Redesigning a nanobody against an antibiotic biosynthesis monooxygenase, variant by variant

The target is an antibiotic biosynthesis monooxygenase from Alphaproteobacteria, and the sequence below may be one domain of it.

Target sequence: MIARLWRGRATTQAERYYRHATATVFPELAKLRGHRGAWLLRREVDGQTEFLALTLWDSVDAIKAFAGEDISVAIVEPEGQTALSAYDDFAVHYEVAFTTP

Starting nanobody, the first parent: QVKLEESGGGSVQTGGSLRLTCAASGRTSIINIMGWFRQAPGKEREFVSGIRWSGDSTGYADSVKGRFTISRDNAKNTVDLQMNSLKPEDTAIYYCAAGRSFLGGDEEDYYEYWGQGTQVTVSS

Backbone model:
Amino acid sequence: MIARLWRGRATTQAERYYRHATATVFPELAKLRGHRGAWLLRREVDGQTEFLALTLWDSVDAIKAFAGEDISVAIVEPEGQTALSAYDDFAVHYEVAFTTP
Amino acid sequence: QVKLEESGGGSVQTGGSLRLTCAASGRTSIINIMGWFRQAPGKEREFVSGIRWSGDSTGYADSVKGRFTISRDNAKNTVDLQMNSLKPEDTAIYYCAAGRSFLGGDEEDYYEYWGQGTQVTVSS
Repeated sequence: MIARLWRGRATTQAERYYRHATATVFPELAKLRGHRGAWLLRREVDGQTEFLALTLWDSVDAIKAFAGEDISVAIVEPEGQTALSAYDDFAVHYEVAFTTP
Repeated sequence: QVKLEESGGGSVQTGGSLRLTCAASGRTSIINIMGWFRQAPGKEREFVSGIRWSGDSTGYADSVKGRFTISRDNAKNTVDLQMNSLKPEDTAIYYCAAGRSFLGGDEEDYYEYWGQGTQVTVSS
């Protein structure tokens, strides 16, 4: 199982990004075979809202249905590019070494 | 960097067929969607058809549904547009486009890379 992590920041349009992610992006991810879950985490950093998208996947091949052949490249839809003031160009992947129920 | 090259354009009579091919080269591993747009003289560029690189989702403009078919070959990094039952209204420059978007769509801002275009002319 692989965790995929990506971060973005919003100054004035955090709610716009939240609605886009939760109403559009994450529902479409949930349809993909091998997608196992998603968390959209947030905190305040220097007067900005920082989002962390944490998604779980069965395999690298499962992630490719979302991110294409180069899974390291971040996928940021036009609505997200508009709402965010900054975001990671690359996603980071971790093997899930341990988990609890 | 992604480079897109269109081929297969040309002239045909009403009712004829053409097959366009778009070849992607360079850093093609970042492509998640590909599509075709067209621009007729004096008009805005409009969406024709799109496909997710995984091949599980295709889209068509209403004006071409049932006549045009988009398909892909991941091994060759190509996307084809089979155009049947061509009409004079299909006369345009056809552009191949590609992007990293997962959602995709019929809007140009989903597509980051563009070909130079190929002319399709349909005579009466």

Every structure and every outcome below is a computer model's view of the interface, not a laboratory result. Residues are numbered sequentially along each chain shown, not by an antibody scheme.

1. The first variant carried R100L and F102H, both in the binder's CDR3 loop. The parent's modelled position on the target was too uncertain to say what Arg100 or Phe102 touched. The pair was predicted to destabilize the complex, so the parent stayed. The new pose was equally unsettled. The edits removed a positive charge and swapped a large nonpolar ring for a more polar one, but no contacts show which change mattered.

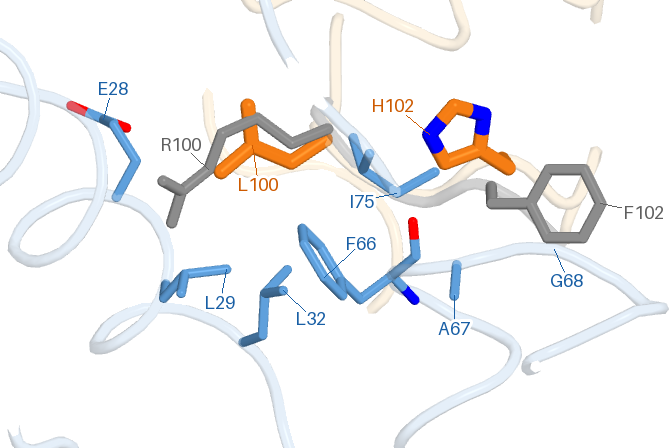
With old side chains in gray, new ones in orange and the target in blue, R100L and F102H are shown near target residues Glu28, Leu29, Leu32, Phe66, Ala67, Gly68 and Ile75. Only one of the repeated predictions is pictured each time, with dashes for its possible hydrogen bonds; some don't hold up in repeat predictions, and the text doesn't count them.

2. Next came S29R in CDR1 together with S101K in CDR3, two small polar residues exchanged for long, positively charged ones. Neither serine had a dependable contact in the parent. This variant, too, was predicted to destabilize the complex, and it was set aside. Neither new side chain settled into a reliable position, so the contacts do not explain the result.

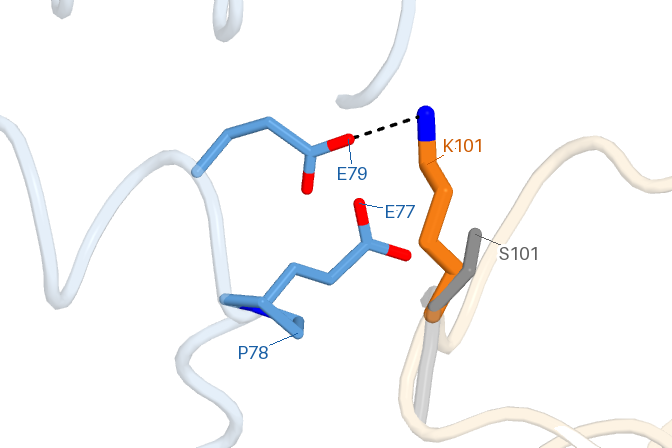
The binder's S101K is shown beside target residues Glu77, Pro78 and Glu79.

3. S29H was tried alone, at a CDR1 position with no trustworthy contact in the parent. The complex was predicted to be about as stable as before, and the parent was kept. His29 was modelled against the target's Asp70, with a hydrogen bond to it. That is reasonable chemistry for a polar ring beside an acid, but this one contact brought no predicted gain.

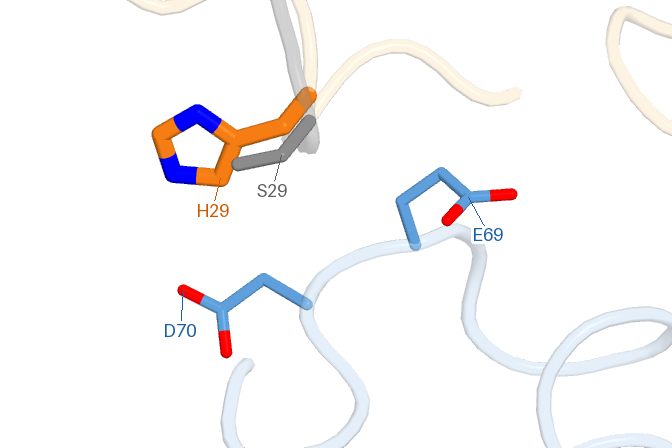
The binder's S29H is shown with target residues Glu69 and Asp70.

4. L103M changed one nonpolar CDR3 side chain into another, longer and more flexible. What Leu103 touched was still unclear in the parent. The substitution was predicted to destabilize the complex and was not carried forward. Met103 had no reliable pose either, so the contacts give no reason.

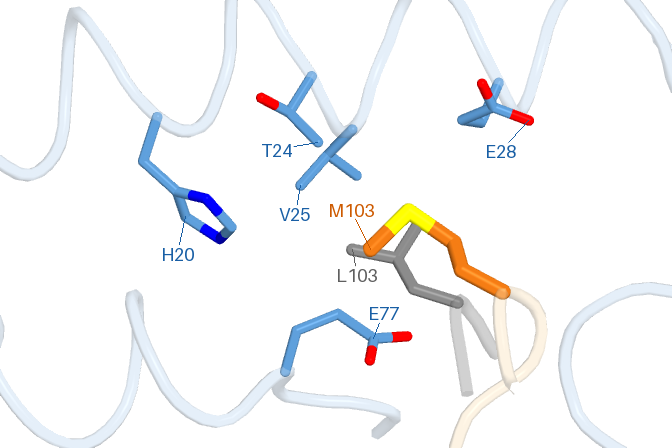
The binder's L103M is shown near target residues His20, Thr24, Val25, Glu28 and Glu77.

5. R52N, in CDR2, replaced a long, positively charged side chain with a short, neutral one. Arg52 had no dependable contact in the parent. The variant was predicted to destabilize the complex, leaving the parent in place. With no settled pose for Asn52, the loss of charge and reach is only a possible cause.

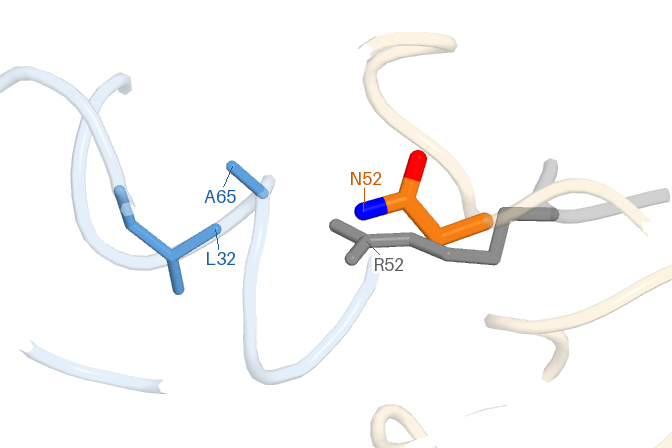
The binder's R52N is shown near target residues Leu32 and Ala65.

6. Two CDR3 edits followed: L103Y, which added a polar-tipped ring, and Y110N, which removed one. The parent's pose gave no firm contacts for either residue. Together they were predicted to destabilize the complex, and the parent stayed. Neither new residue found a reliable position, and the effects of the two cannot be separated.

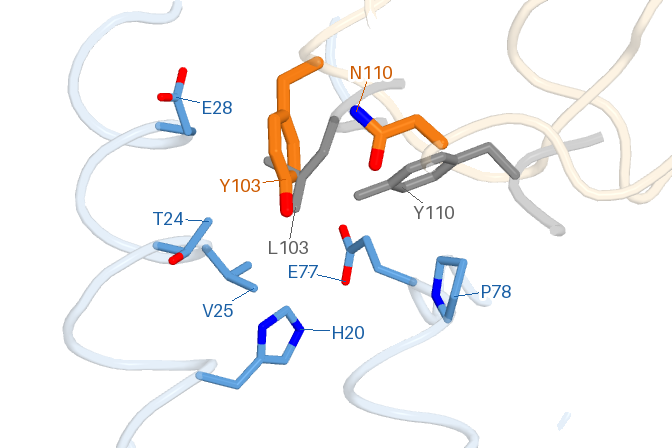
The binder's L103Y and Y110N are shown with target residues His20, Thr24, Val25, Glu28, Glu77 and Pro78.

7. Y110P put a compact, rigid residue where the CDR3 tyrosine had been. Tyr110 had no dependable contact in the parent. On its own, this substitution was predicted to stabilize the complex, and it became the new parent. Pro110 only grazed the target's Pro78, so direct contact explains little. Proline's rigidity may have helped hold the loop in shape, though that is an inference.

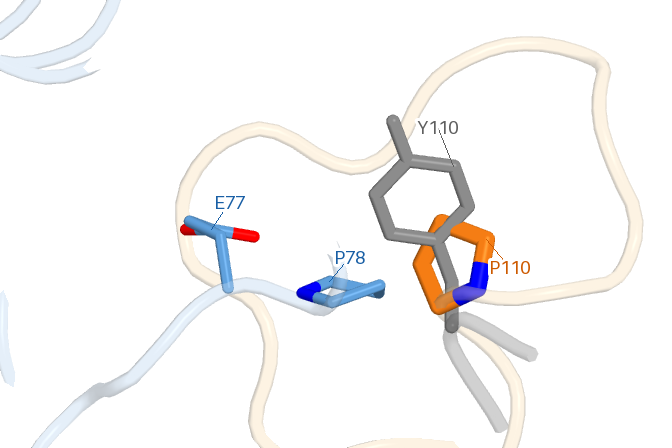
The binder's Y110P is shown beside target residues Glu77 and Pro78.

8. The new parent had a clearer pose. In it, the side chain of CDR1 Asn32 hydrogen-bonded to the backbone of the target's Phe66. CDR3 Leu103 lay against the target's Thr24, Val25, Glu28 and Glu77, and its backbone hydrogen-bonded to Glu77. The variant combined N32S and L103F. It was predicted to destabilize the complex strongly and was dropped. Neither new residue kept a reliable contact. Phenylalanine may be too bulky for leucine's place, but the serine could share the blame.

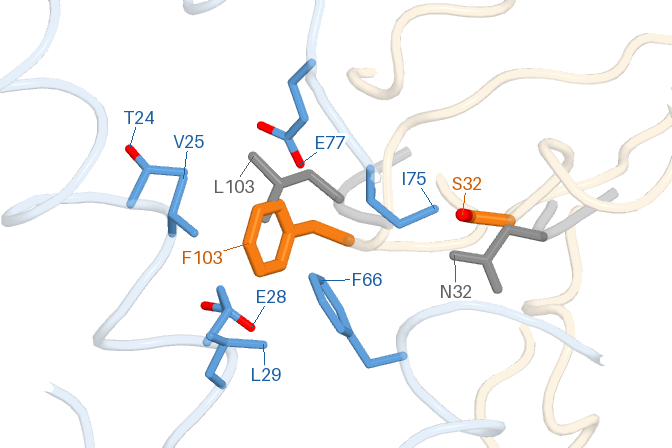
The binder's N32S and L103F are shown with target residues Thr24, Val25, Glu28, Leu29, Phe66, Ile75 and Glu77.

9. R52N was tested again, now on the parent with Pro110. Here Arg52 made only slight contact with the target's Leu32. The predicted effect was a large destabilization, and Arg52 was retained. Asn52 had no reliable pose. Such a faint contact does not account for so large a loss, so what arginine contributes was not visible at this stage.

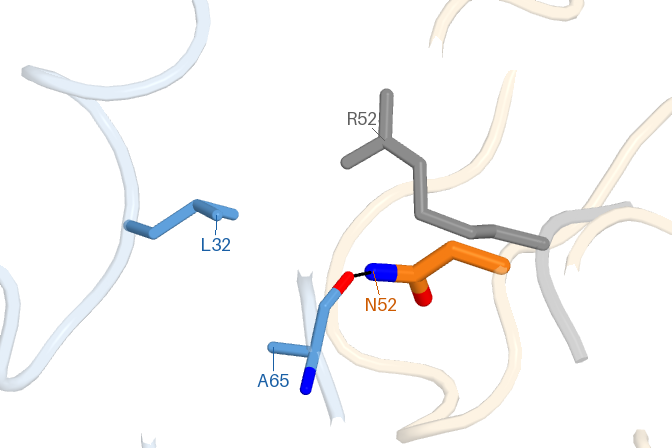
The binder's R52N is shown, on the Pro110 parent, near target residues Leu32 and Ala65.

10. S54Y in CDR2 was paired with L103F in CDR3. Ser54 lightly touched the target's Ala65, while Leu103 had the same contacts with Thr24, Val25, Glu28 and Glu77 as before. The complex was predicted to be far less stable, so the parent was unchanged. Both new rings lacked a dependable position. Each is much larger than the residue it replaced, and crowding is a plausible cause, but the pair does not show where.

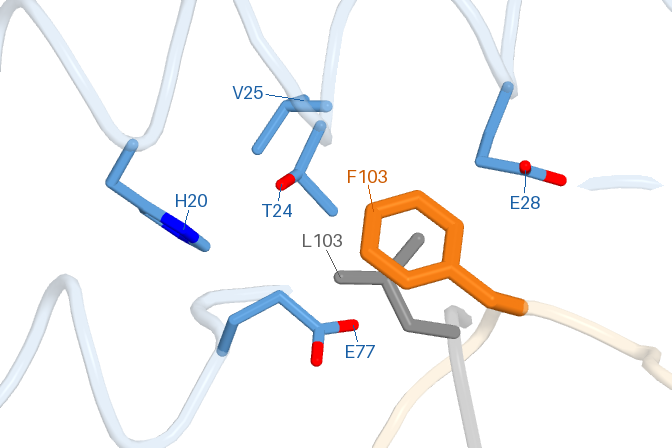
The binder's L103F is shown with target residues His20, Thr24, Val25, Glu28 and Glu77.

11. G55L in CDR2 came with D109R in CDR3. Gly55 had no steady contact with the target, and Asp109 rested against its Pro78. The pair was predicted to stabilize the complex and became the parent. Leu55 now lay against the target's Leu32, one nonpolar side chain on another. Arg109 kept the contact with Pro78 and added hydrogen bonds to that residue's backbone and to Thr82. A backbone hydrogen bond between the binder's Ser29 and the target's Asp70 was lost. The new contacts probably outweighed it, but the gain belongs to the pair.

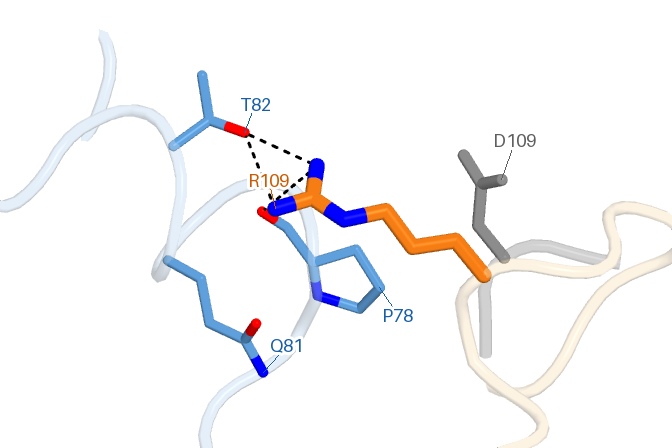
The binder's D109R is shown with target residues Pro78, Gln81 and Thr82.

12. F102L and L103M altered neighbouring CDR3 residues. Phe102 sat against the target's Glu28, Leu29, Leu32 and Phe66, and Leu103 against Val25, Glu28 and Glu77. The backbone of each hydrogen-bonded to Glu77. Together the edits were predicted to destabilize the complex greatly, and they were rejected. Neither new residue had a reliable pose. Losing the aromatic ring at 102 may have cost nonpolar contact, but Met103 changed at the same time.

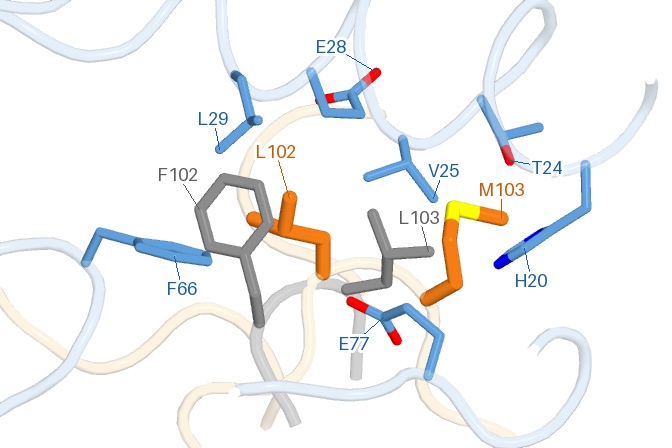
The binder's F102L and L103M are shown with target residues His20, Thr24, Val25, Glu28, Leu29, Phe66 and Glu77.

13. R109E reversed the charge at a single CDR3 position. Arg109 lay against the target's Pro78 and hydrogen-bonded to its backbone and to Thr82. The variant was predicted to destabilize the complex, and Arg109 stayed. Glu109 still touched Pro78 but made neither hydrogen bond, which is the likeliest reason. Elsewhere, the binder's Arg52 came close to the target's Lys31, a like charge, and Ser29 lost a backbone hydrogen bond with Glu69.

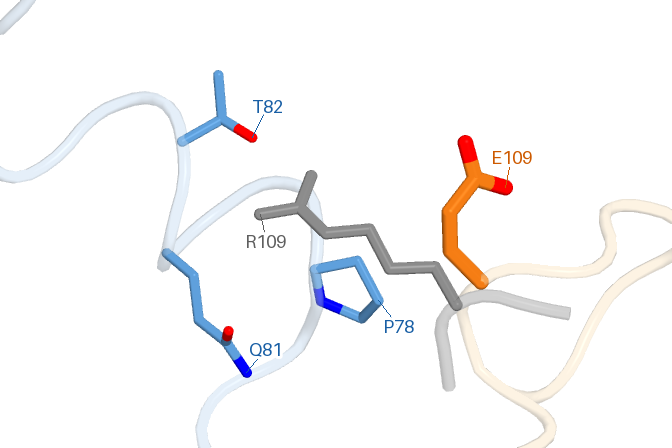
The binder's R109E is shown with target residues Pro78, Gln81 and Thr82.

14. F102I and R109D were made together in CDR3. Phe102 had its nonpolar contacts with the target's Leu29, Leu32 and Phe66, touched Glu28, and hydrogen-bonded through its backbone to Glu77. Arg109 held Pro78 and Thr82 as before. The predicted loss of stability was large, and the parent remained. No dependable contact survived at either position. Isoleucine lacks the ring and aspartate lacks arginine's reach and charge, so either could have contributed.

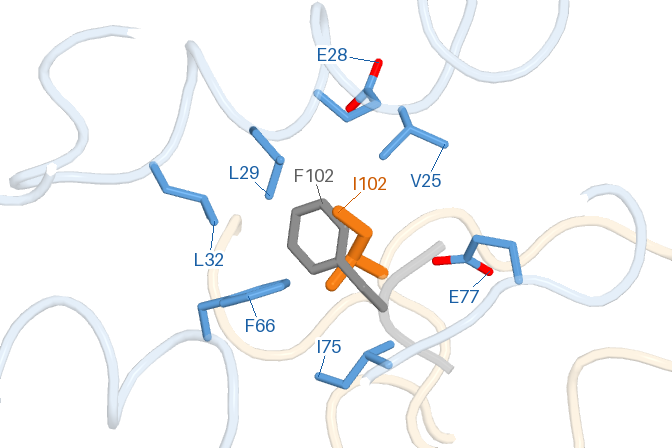
The binder's F102I is shown with target residues Val25, Glu28, Leu29, Leu32, Phe66, Ile75 and Glu77.

15. N32L in CDR1 was joined by S54A in CDR2. The side chain of Asn32 hydrogen-bonded to the backbones of the target's Phe66 and Gly68. Ser54 hydrogen-bonded to the backbone of Ala65 and rested against it. The pair was predicted to stabilize the complex by a large margin, and it became the parent. Leu32 settled against the target's Ala67 and Ile75, while Ala54 just brushed Ala65. Arg52 now lay against Glu28, and Arg100 hydrogen-bonded to the backbones of Ala67 and Asp70. Ser29's backbone hydrogen bond with Glu69 disappeared. Nonpolar contact at 32 may have repaid the lost hydrogen bonds, although the two edits were never separated.

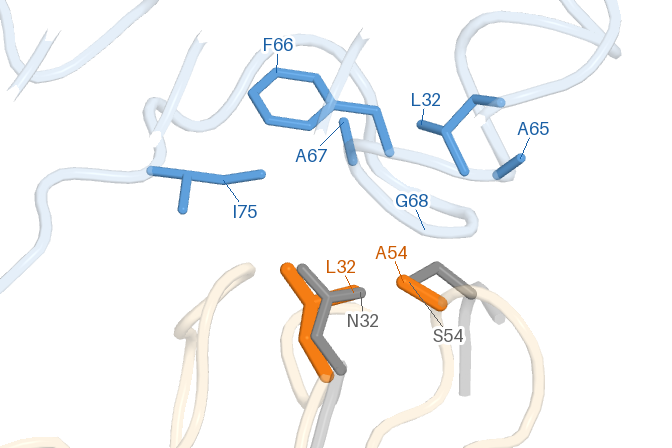
The binder's N32L and S54A are shown with target residues Leu32, Ala65, Phe66, Ala67, Gly68 and Ile75.

16. L55F in CDR2 and S101L in CDR3 were tried next. Leu55 lay against the target's Lys31 and Leu32, and Ser101 hydrogen-bonded to Glu77. The variant was predicted to destabilize the complex strongly, so neither edit was kept. Both new residues lacked a reliable pose. Leucine at 101 cannot make serine's side-chain hydrogen bond, a likely part of the cost, while the share due to Phe55 is unknown.

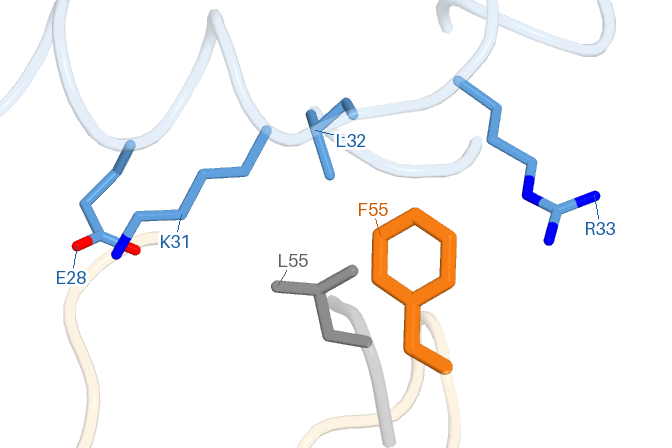
The binder's L55F is shown with target residues Glu28, Lys31, Leu32 and Arg33.

17. L32H and A54L changed CDR1 and CDR2 together. Leu32 rested on the target's Ala67 and Ile75, and Ala54 had only a light touch on Ala65. A large destabilization was predicted, and the parent was kept. His32 hydrogen-bonded to the backbone of Phe66, Leu54 lay against Phe66, and Phe102 gained contact with Val25 and Glu77. Yet Arg52 left Glu28, and Arg100 lost its hydrogen bonds to the backbones of Ala67 and Asp70. Those losses probably outweighed the gains.

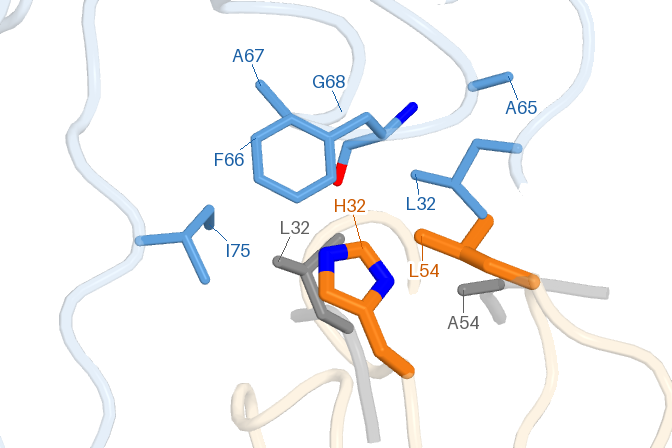
The binder's L32H and A54L are shown with target residues Leu32, Ala65, Phe66, Ala67, Gly68 and Ile75.

18. R52L in CDR2 was combined with P110Y in CDR3, which restored the starting residue at 110. Arg52 lay against the target's Glu28 and formed a salt bridge with it, and Pro110 rested on Pro78. The pair was predicted to destabilize the complex severely and was not adopted. Leu52 made no steady contact, as expected for a side chain with no charge to offer Glu28. Tyr110 still touched Pro78, but Arg109 lost its hydrogen bonds to Pro78 and Thr82, and Arg100 lost the one to Asp70. A new salt bridge between the binder's Arg27 and Asp70 did not make up for this.

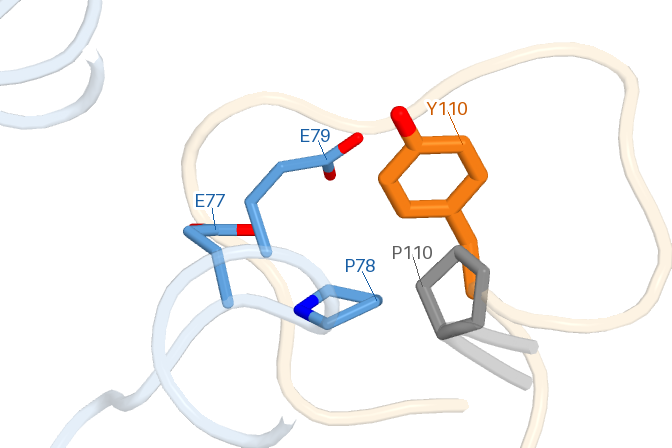
The binder's P110Y is shown with target residues Glu77, Pro78 and Glu79.

The best design by prediction was therefore the parent from variant 15, which carries N32L, S54A, G55L, D109R and Y110P. It was predicted to be far more stable on the target than the starting nanobody.

Final nanobody: QVKLEESGGGSVQTGGSLRLTCAASGRTSIILIMGWFRQAPGKEREFVSGIRWALDSTGYADSVKGRFTISRDNAKNTVDLQMNSLKPEDTAIYYCAAGRSFLGGDEERPYEYWGQGTQVTVSS

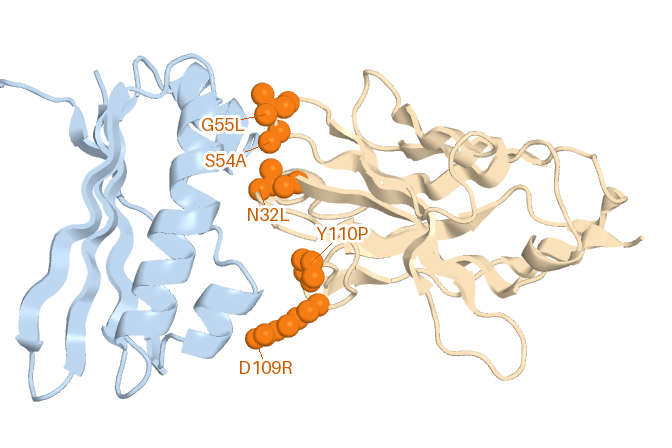
The whole final complex is shown with the target in pale blue, the binder in pale orange, and the side chains that differ from the start as orange spheres.

What this target wants from a binder

The predictions favor a nonpolar core flanked by well-placed charge. In CDR3, keep Leu103 against Thr24, Val25, Glu28 and Glu77: methionine alone was predicted to be worse, and tyrosine and phenylalanine fared badly in pairs. Keep Phe102 against Leu29, Leu32 and Phe66. Histidine, leucine and isoleucine all accompanied losses there, though never alone.

Positive charge is favored at 52, where arginine can pair with Glu28; asparagine alone was predicted to be worse on two parents. Arginine also suits 109, where it reaches Pro78 and Thr82, and glutamate alone was worse. Arg100 hydrogen-bonds to the backbones of Ala67, Asp70, Val73 and Ala74 in the final model, but its only replacement, leucine, was tested in a pair.

Proline is favored over tyrosine at 110, the one gain that came from a single edit. Leucine at 32 and alanine at 54 arrived together, as did Leu55 and Arg109, so their separate merits are less certain. A small polar residue seems to suit 101, where serine bonds to Glu77; lysine and leucine appeared there only in losing pairs. Position 29 tolerated histidine without gain.

The predictions advise against bulky rings at 103, against acids at 109, and against giving up Arg52. They also caution that a new contact is no gain if it costs the established ones.